Interviewer: A tryptophan sits on a strand of this target, a nuclease, near leucines, methionines and an acidic loop. Here are the sequences.

Target: MLENKFKQGLTKELKERFPGCVVVHLDPNEVQGHPDLLVLYGSTWAALEGKRSANAPYRPNQDYYVRQMNEMSFAAFIYPENKEEVLNAMERSFQARGTARLSGRK

Starting binder: NPKFRMSPENLRRLKELVARRKAEGVRSRISPEKAKRKAERLLSILEAQGQEAGNVNALSLLKIYDRHYGVLVIEEVRRRLERQ

Structure prediction before any mutation:
Amino acid sequence: MLENKFKQGLTKELKERFPGCVVVHLDPNEVQGHPDLLVLYGSTWAALEGKRSANAPYRPNQDYYVRQMNEMSFAAFIYPENKEEVLNAMERSFQARGTARLSGRK
Amino acid sequence: NPKFRMSPENLRRLKELVARRKAEGVRSRISPEKAKRKAERLLSILEAQGQEAGNVNALSLLKIYDRHYGVLVIEEVRRRLERQ
Repeated sequence: MLENKFKQGLTKELKERFPGCVVVHLDPNEVQGHPDLLVLYGSTWAALEGKRSANAPYRPNQDYYVRQMNEMSFAAFIYPENKEEVLNAMERSFQARGTARLSGRK
Repeated sequence: NPKFRMSPENLRRLKELVARRKAEGVRSRISPEKAKRKAERLLSILEAQGQEAGNVNALSLLKIYDRHYGVLVIEEVRRRLERQ
């Protein structure tokens, strides 16, 4: 499957799974491996790096940036083979973080 | 959607972040013109989230944009919010 075709279908599925979310495509830049898809869902967010398959070529610093962003919120590599697992984990993260972030503190 | 207004606390933290990143010598990875467009888009995204959600997410998004594009984007966001 071509990577761009996967990402187009992924965007549609994200909007179906998370109604009202905003999907932001970060432009390609010189920082290789930085996740290029940002999903905003209420007061939570997730960062995703799409790959065409589990065996897609390793890019410099991808693991570092995904790990760093996962410490801030949810971040993961996503490809056809793990898509459902990632989306389920993302949903769990949104539920946990959404409740904590909207606690009503002023 | 109403125009996004950053809370006083978040605006203070944004000013600190911009000052720190400039003092660290962080270089922009994009042109000033492109940075202005990214800042406009980021503010539009925060506006679409509403004041509460937008303010909860603001600093995280600003840090992501700074890391991805460099300091010019967050500097332009700060400048625009100060004019409000």

How do they meet?

Designer: The binder's third helix lies across the target's W45, L38, L40 and L26, while two lysines on its second helix pair with the target's D27. All structures here are computed, and each change in binding is a model's judgement of the interface, not a measurement. Every step applies swaps to the binder and is compared with the reference, the best design so far.

Interviewer: Take N57E/L61Q, both on the third helix. N57 hydrogen-bonds to the target's G42 backbone and R101, and L61 rests on its L38 and L40.

Designer: The modelled interface deteriorates sharply, and no reliable pose emerges. Losing the asparagine's hydrogen-bond donor or putting a polar group against leucines could each be responsible.

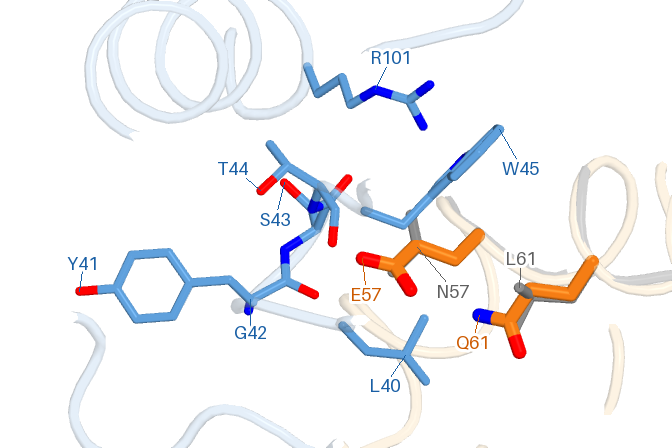
N57E/L61Q laid onto the earlier pose near the target's L40, G42 and R101, with old side chains gray, new ones orange and target residues blue. These views use one predicted model apiece and draw its polar contacts as dashes; the discussion ignores those that don't recur across predictions.

Interviewer: What about A53T, where the alanine touches the target's S43?

Designer: The prediction is essentially level, so the reference stays. Threonine also reaches the target's G42, while the binder's Q49 loses its bond to that backbone, perhaps an even trade.

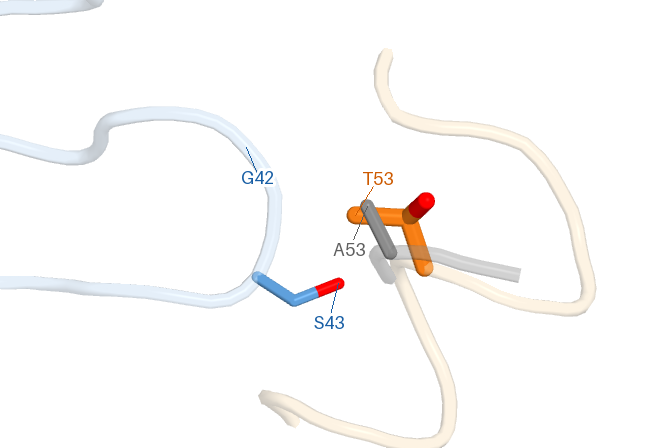
A53T beside the target's G42 and S43.

Interviewer: R41E reverses a charge on the second helix, where the arginine has no consistent partner.

Designer: It comes out ahead in the prediction and becomes the reference. The glutamate only grazes the target's V24. Elsewhere, the binder's H68 gains the target's E30 and L61 loses the target's L38. These contacts don't really explain the gain.

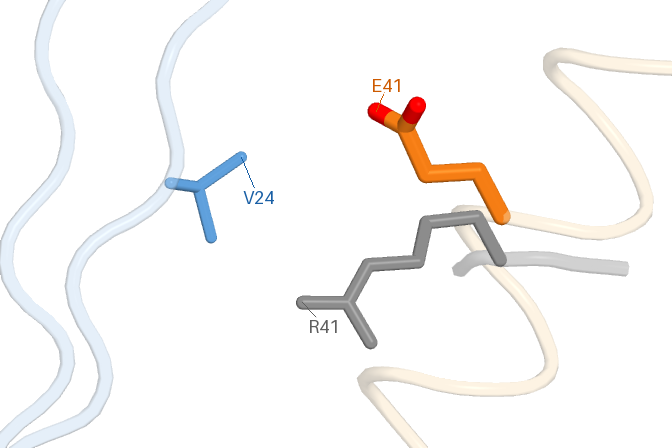
R41E near the target's V24.

Interviewer: And I64M/R67D, on the third helix? I64 nestles against the target's L38, W45 and M69, and R67 hydrogen-bonds to its Q68.

Designer: That variant underperforms badly in silico. Methionine loses the target's L38, aspartate bonds to the target's Y64 instead, and the pose shifts, breaking both salt bridges to D27. The new contacts apparently cannot compensate, though neither swap can be blamed alone.

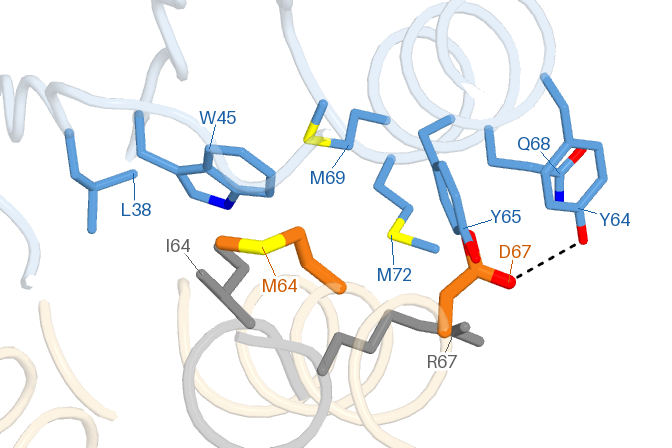
I64M/R67D among the target's L38, W45, Y64, Q68 and M69.

Interviewer: How does H68R fare? The histidine lies against the target's L26, E30, H34 and D36, bonding to H34 and the D27 backbone.

Designer: It roughly ties in silico and isn't kept. Arginine preserves most of those contacts and adds bonds to the target's H34 and P35 backbone, while the binder's R67 loses its bond to the target's Q68. Another hydrogen-bond donor seems acceptable here.

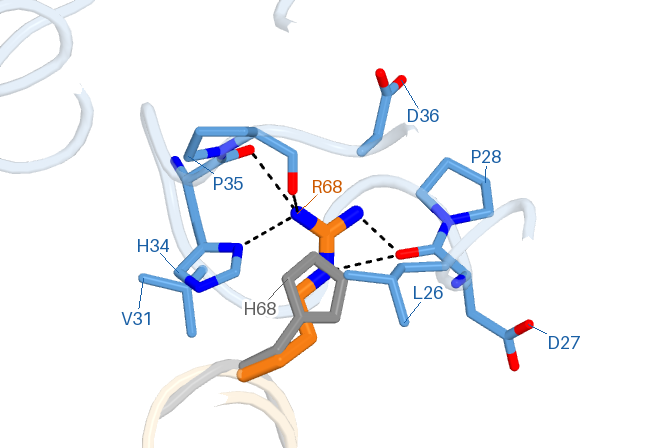
H68R with the target's L26, D27, H34 and P35.

Interviewer: Now A53T/S60I. A53 brushes the target's G42 and S43, and S60, further along the helix, hydrogen-bonds to its W45.

Designer: This is expected to be a weaker binder. Isoleucine touches the target's W45 and M72 but cannot make the serine's hydrogen bond. Since A53T was neutral on the earlier reference, S60I is the likelier cause.

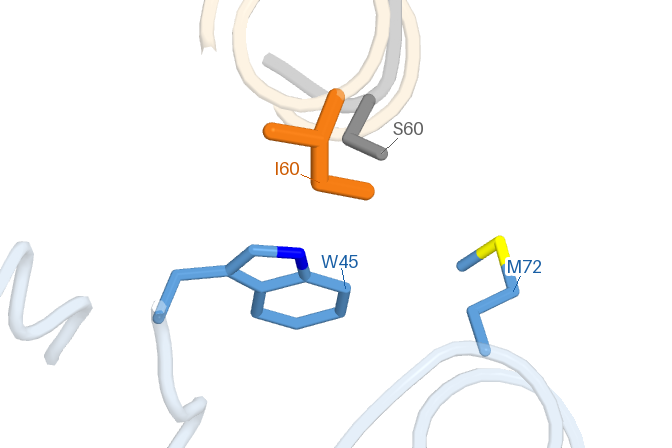
S60I against the target's W45 and M72.

Interviewer: L61A/Y69S shortens two side chains. L61 contacts the target's L40, and Y69 covers its L26, D27 and E30, bonding to the D27 backbone.

Designer: It falls far behind in the prediction, with no dependable pose. Presumably too much packing surface disappears, but the two effects can't be separated.

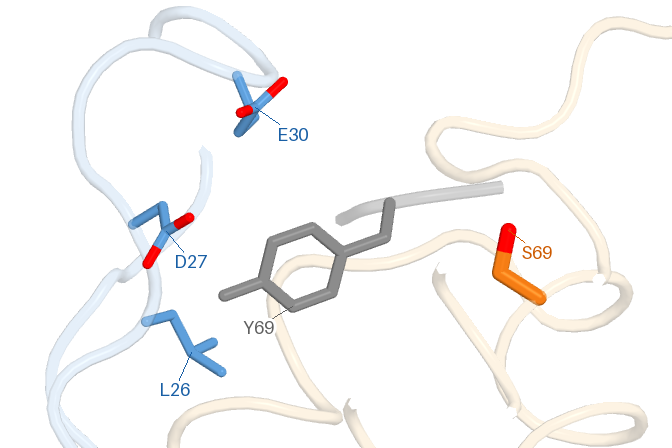
Y69S laid onto the earlier pose by the target's L26, D27 and E30.

Interviewer: What happens with S60P/H68Y? The serine bonds to the target's W45, and the histidine to its H34 and D27 backbone.

Designer: The modelled interface deteriorates severely. Proline still touches W45 without the bond and may distort the helix. Tyrosine moves toward the target's Y65 and M69, making neither of the histidine's bonds. The binder's K38 also loses its salt bridge to the target's D27.

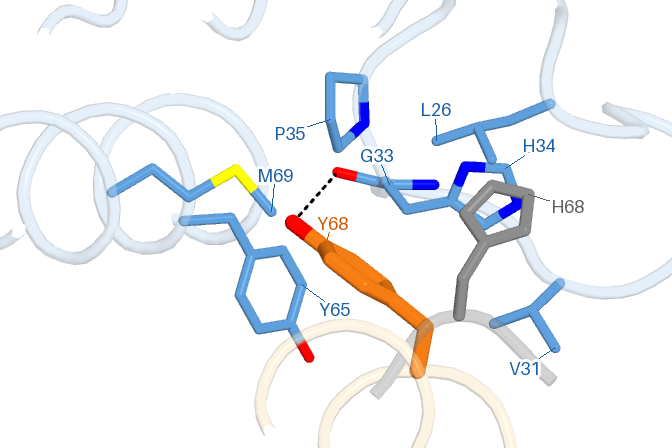
H68Y near the target's H34, P35, Y65 and M69.

Interviewer: Consider A53L/I64L. A53 skims the target's G42 and S43, while I64 sits on its L38, W45 and M69.

Designer: A much weaker binder is expected. Leucine at 64 retains only W45, so side-chain shape may matter as well as greasiness. Leucine at 53 makes only glancing contacts, and the binder's Q49 and N57 both lose their bonds to the target's G42, so either swap could contribute.

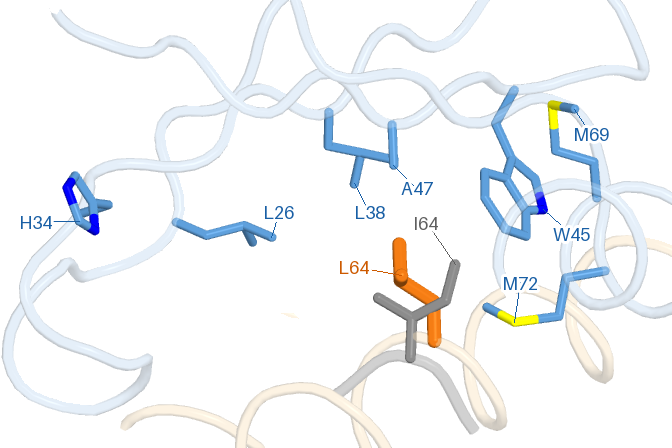
I64L with the target's L38, W45 and M69.

Interviewer: And I45V/R67L? The binder's I45, on the second helix, touches the target's V24, and R67 bonds to the target's Q68.

Designer: The pair underperforms in silico. Valine keeps the V24 contact, whereas leucine leans on the target's Y65 and cannot bond to Q68. The binder's K38 loses its salt bridge too. I suspect R67L, though it isn't isolated.

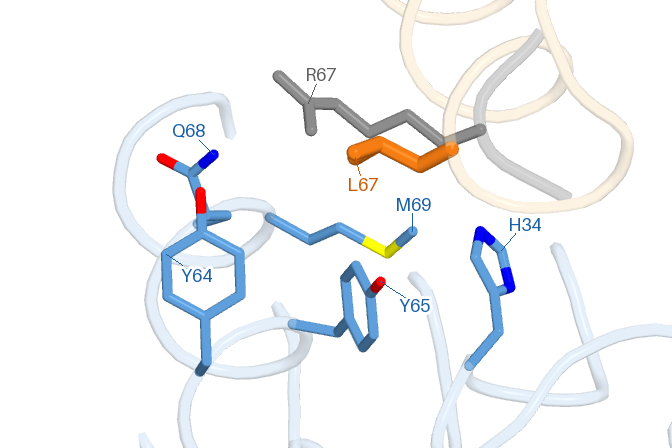
R67L near the target's Y65 and Q68.

Interviewer: S60L/Y69F removes two hydroxyls, from residues that bond to the target's W45 and D27 backbone respectively.

Designer: It comes out well behind in the prediction. Leucine packs against the target's L38 and W45 without a hydrogen bond, and phenylalanine hardly reaches D27, losing L26 and E30. The hydroxyls may help hold these residues in place.

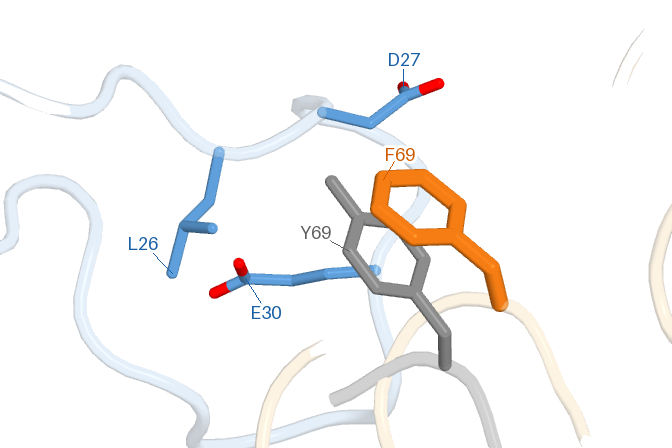
Y69F beside the target's L26, D27 and E30.

Interviewer: Then I45V/V56S. I45 meets the target's V24, and V56, on the third helix, touches its S43.

Designer: The modelled interface improves, and both swaps enter the reference. Valine still contacts V24, while serine hydrogen-bonds to the target's S43 and R101. A small polar group plausibly suits those polar neighbours. I45V has now appeared in both a loss and a gain, which points toward V56S without proving it.

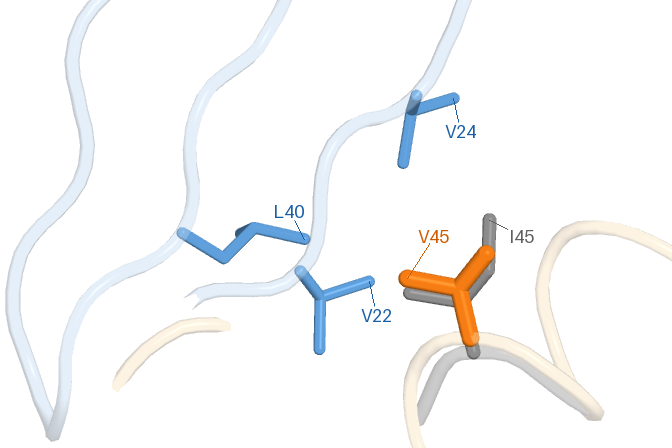
I45V with the target's V22, V24 and L40.

Interviewer: What of K34N/Q49K, on the second helix? K34 forms salt bridges with the target's D27 and E30, and Q49 lies against its L40.

Designer: The variant underperforms heavily in silico. Lysine at 49 keeps L40, but the short, neutral asparagine finds no lasting partner, and the binder's H68 and Y69 both lose the target's E30. Losing the charge pairing probably loosens the hold on that loop.

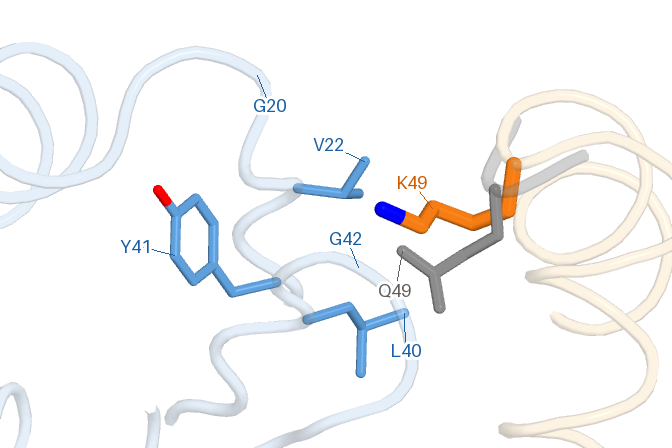
Q49K near the target's L40 and G42.

Interviewer: I30R changes a binder loop residue that only brushes the target's E30.

Designer: Predicted binding hardly moves, and the reference stands. Arginine does form salt bridges with the target's D27 and E30. Perhaps they add little because the binder's lysines already pair with those acids.

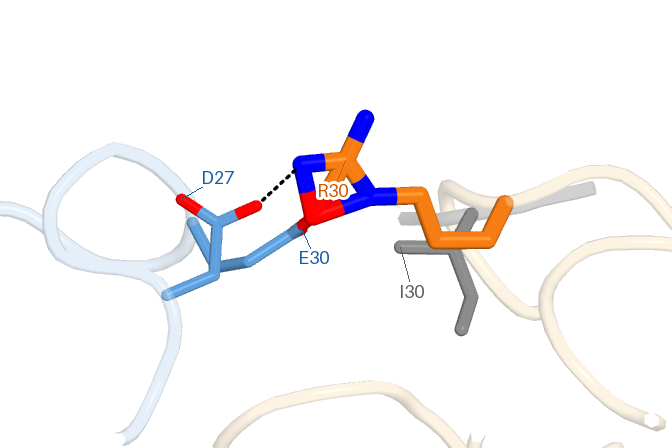
I30R with the target's D27 and E30.

Interviewer: How about I30A/L59M? I30 has that faint contact, and L59, on the third helix, has no regular target partner.

Designer: It outperforms the reference in silico and replaces it. Neither new residue contacts the target steadily. However, the binder's N57 gains a bond to the target's T44 backbone, R67 bonds to the target's H34, and H68 reaches the target's V31. The effect may be an indirect settling of the binder, with no way to apportion credit.

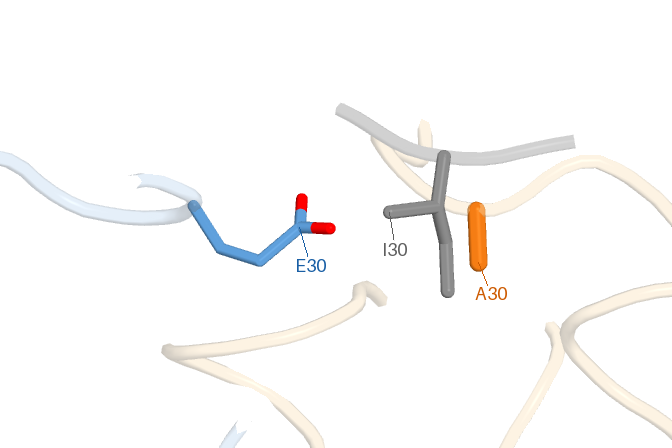
I30A near the target's E30.

Interviewer: K34R/N57Q lengthens two side chains. K34 pairs with the target's D27 and E30, and N57 bonds to its G42 and T44 backbone while touching S43.

Designer: This is expected to be a far weaker binder. Arginine keeps both salt bridges and glutamine both backbone bonds, but glutamine loses the target's S43, as does the hydrogen bond from the binder's S56. Extra length may disturb the fit, though the contacts explain little of so large a drop.

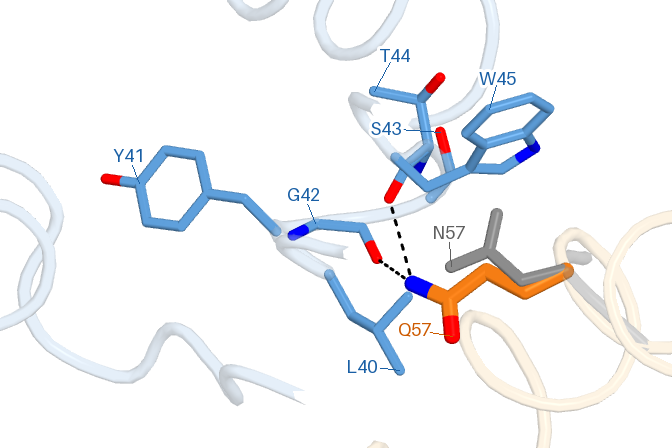
N57Q beside the target's G42, S43 and T44.

Interviewer: Which design is best overall?

Designer: The one carrying I30A/R41E/I45V/V56S/L59M. It comes out far ahead of the start in the prediction, with a confidently modelled interface.

Final binder: NPKFRMSPENLRRLKELVARRKAEGVRSRASPEKAKRKAEELLSVLEAQGQEAGNSNAMSLLKIYDRHYGVLVIEEVRRRLERQ

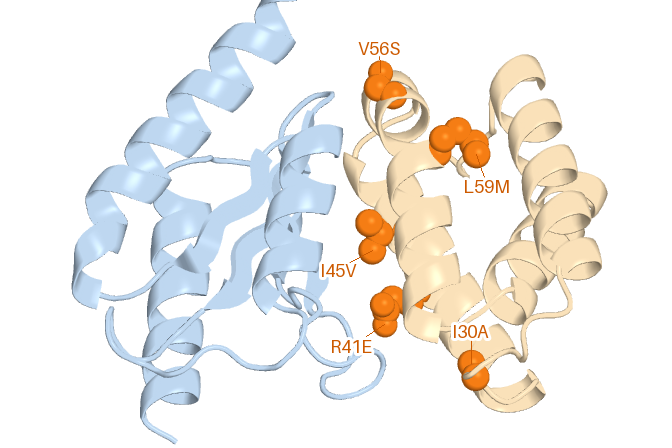
The final complex, with the target pale blue, the binder pale orange and side chains that differ from the start as orange spheres.

Interviewer: So what does this target want from a binder?

Designer: The predictions favor a third helix that combines close packing with precise hydrogen bonds. That means isoleucine at binder position 64 against the target's L38, W45 and M69, leucine at 61 on L40, and serine at 60 bonding to W45. Around the target's S43, they favor short polar residues, the binder's S56 and N57.

At the acidic loop holding the target's D27 and E30, they favor positive charges at binder positions 34 and 38, tyrosine at 69, and histidine or arginine at 68. The binder's R67 adds bonds to the target's H34 and Q68.

They argue against replacing the hydrogen-bonding residues at binder positions 60, 67 and 69 with greasy ones, shrinking L61, or assuming that similar side chains are interchangeable at 57 and 64. Those warnings come from paired swaps, so individual blame is uncertain. An extra salt bridge need not help either, and some predicted gains come from positions that scarcely touch the target.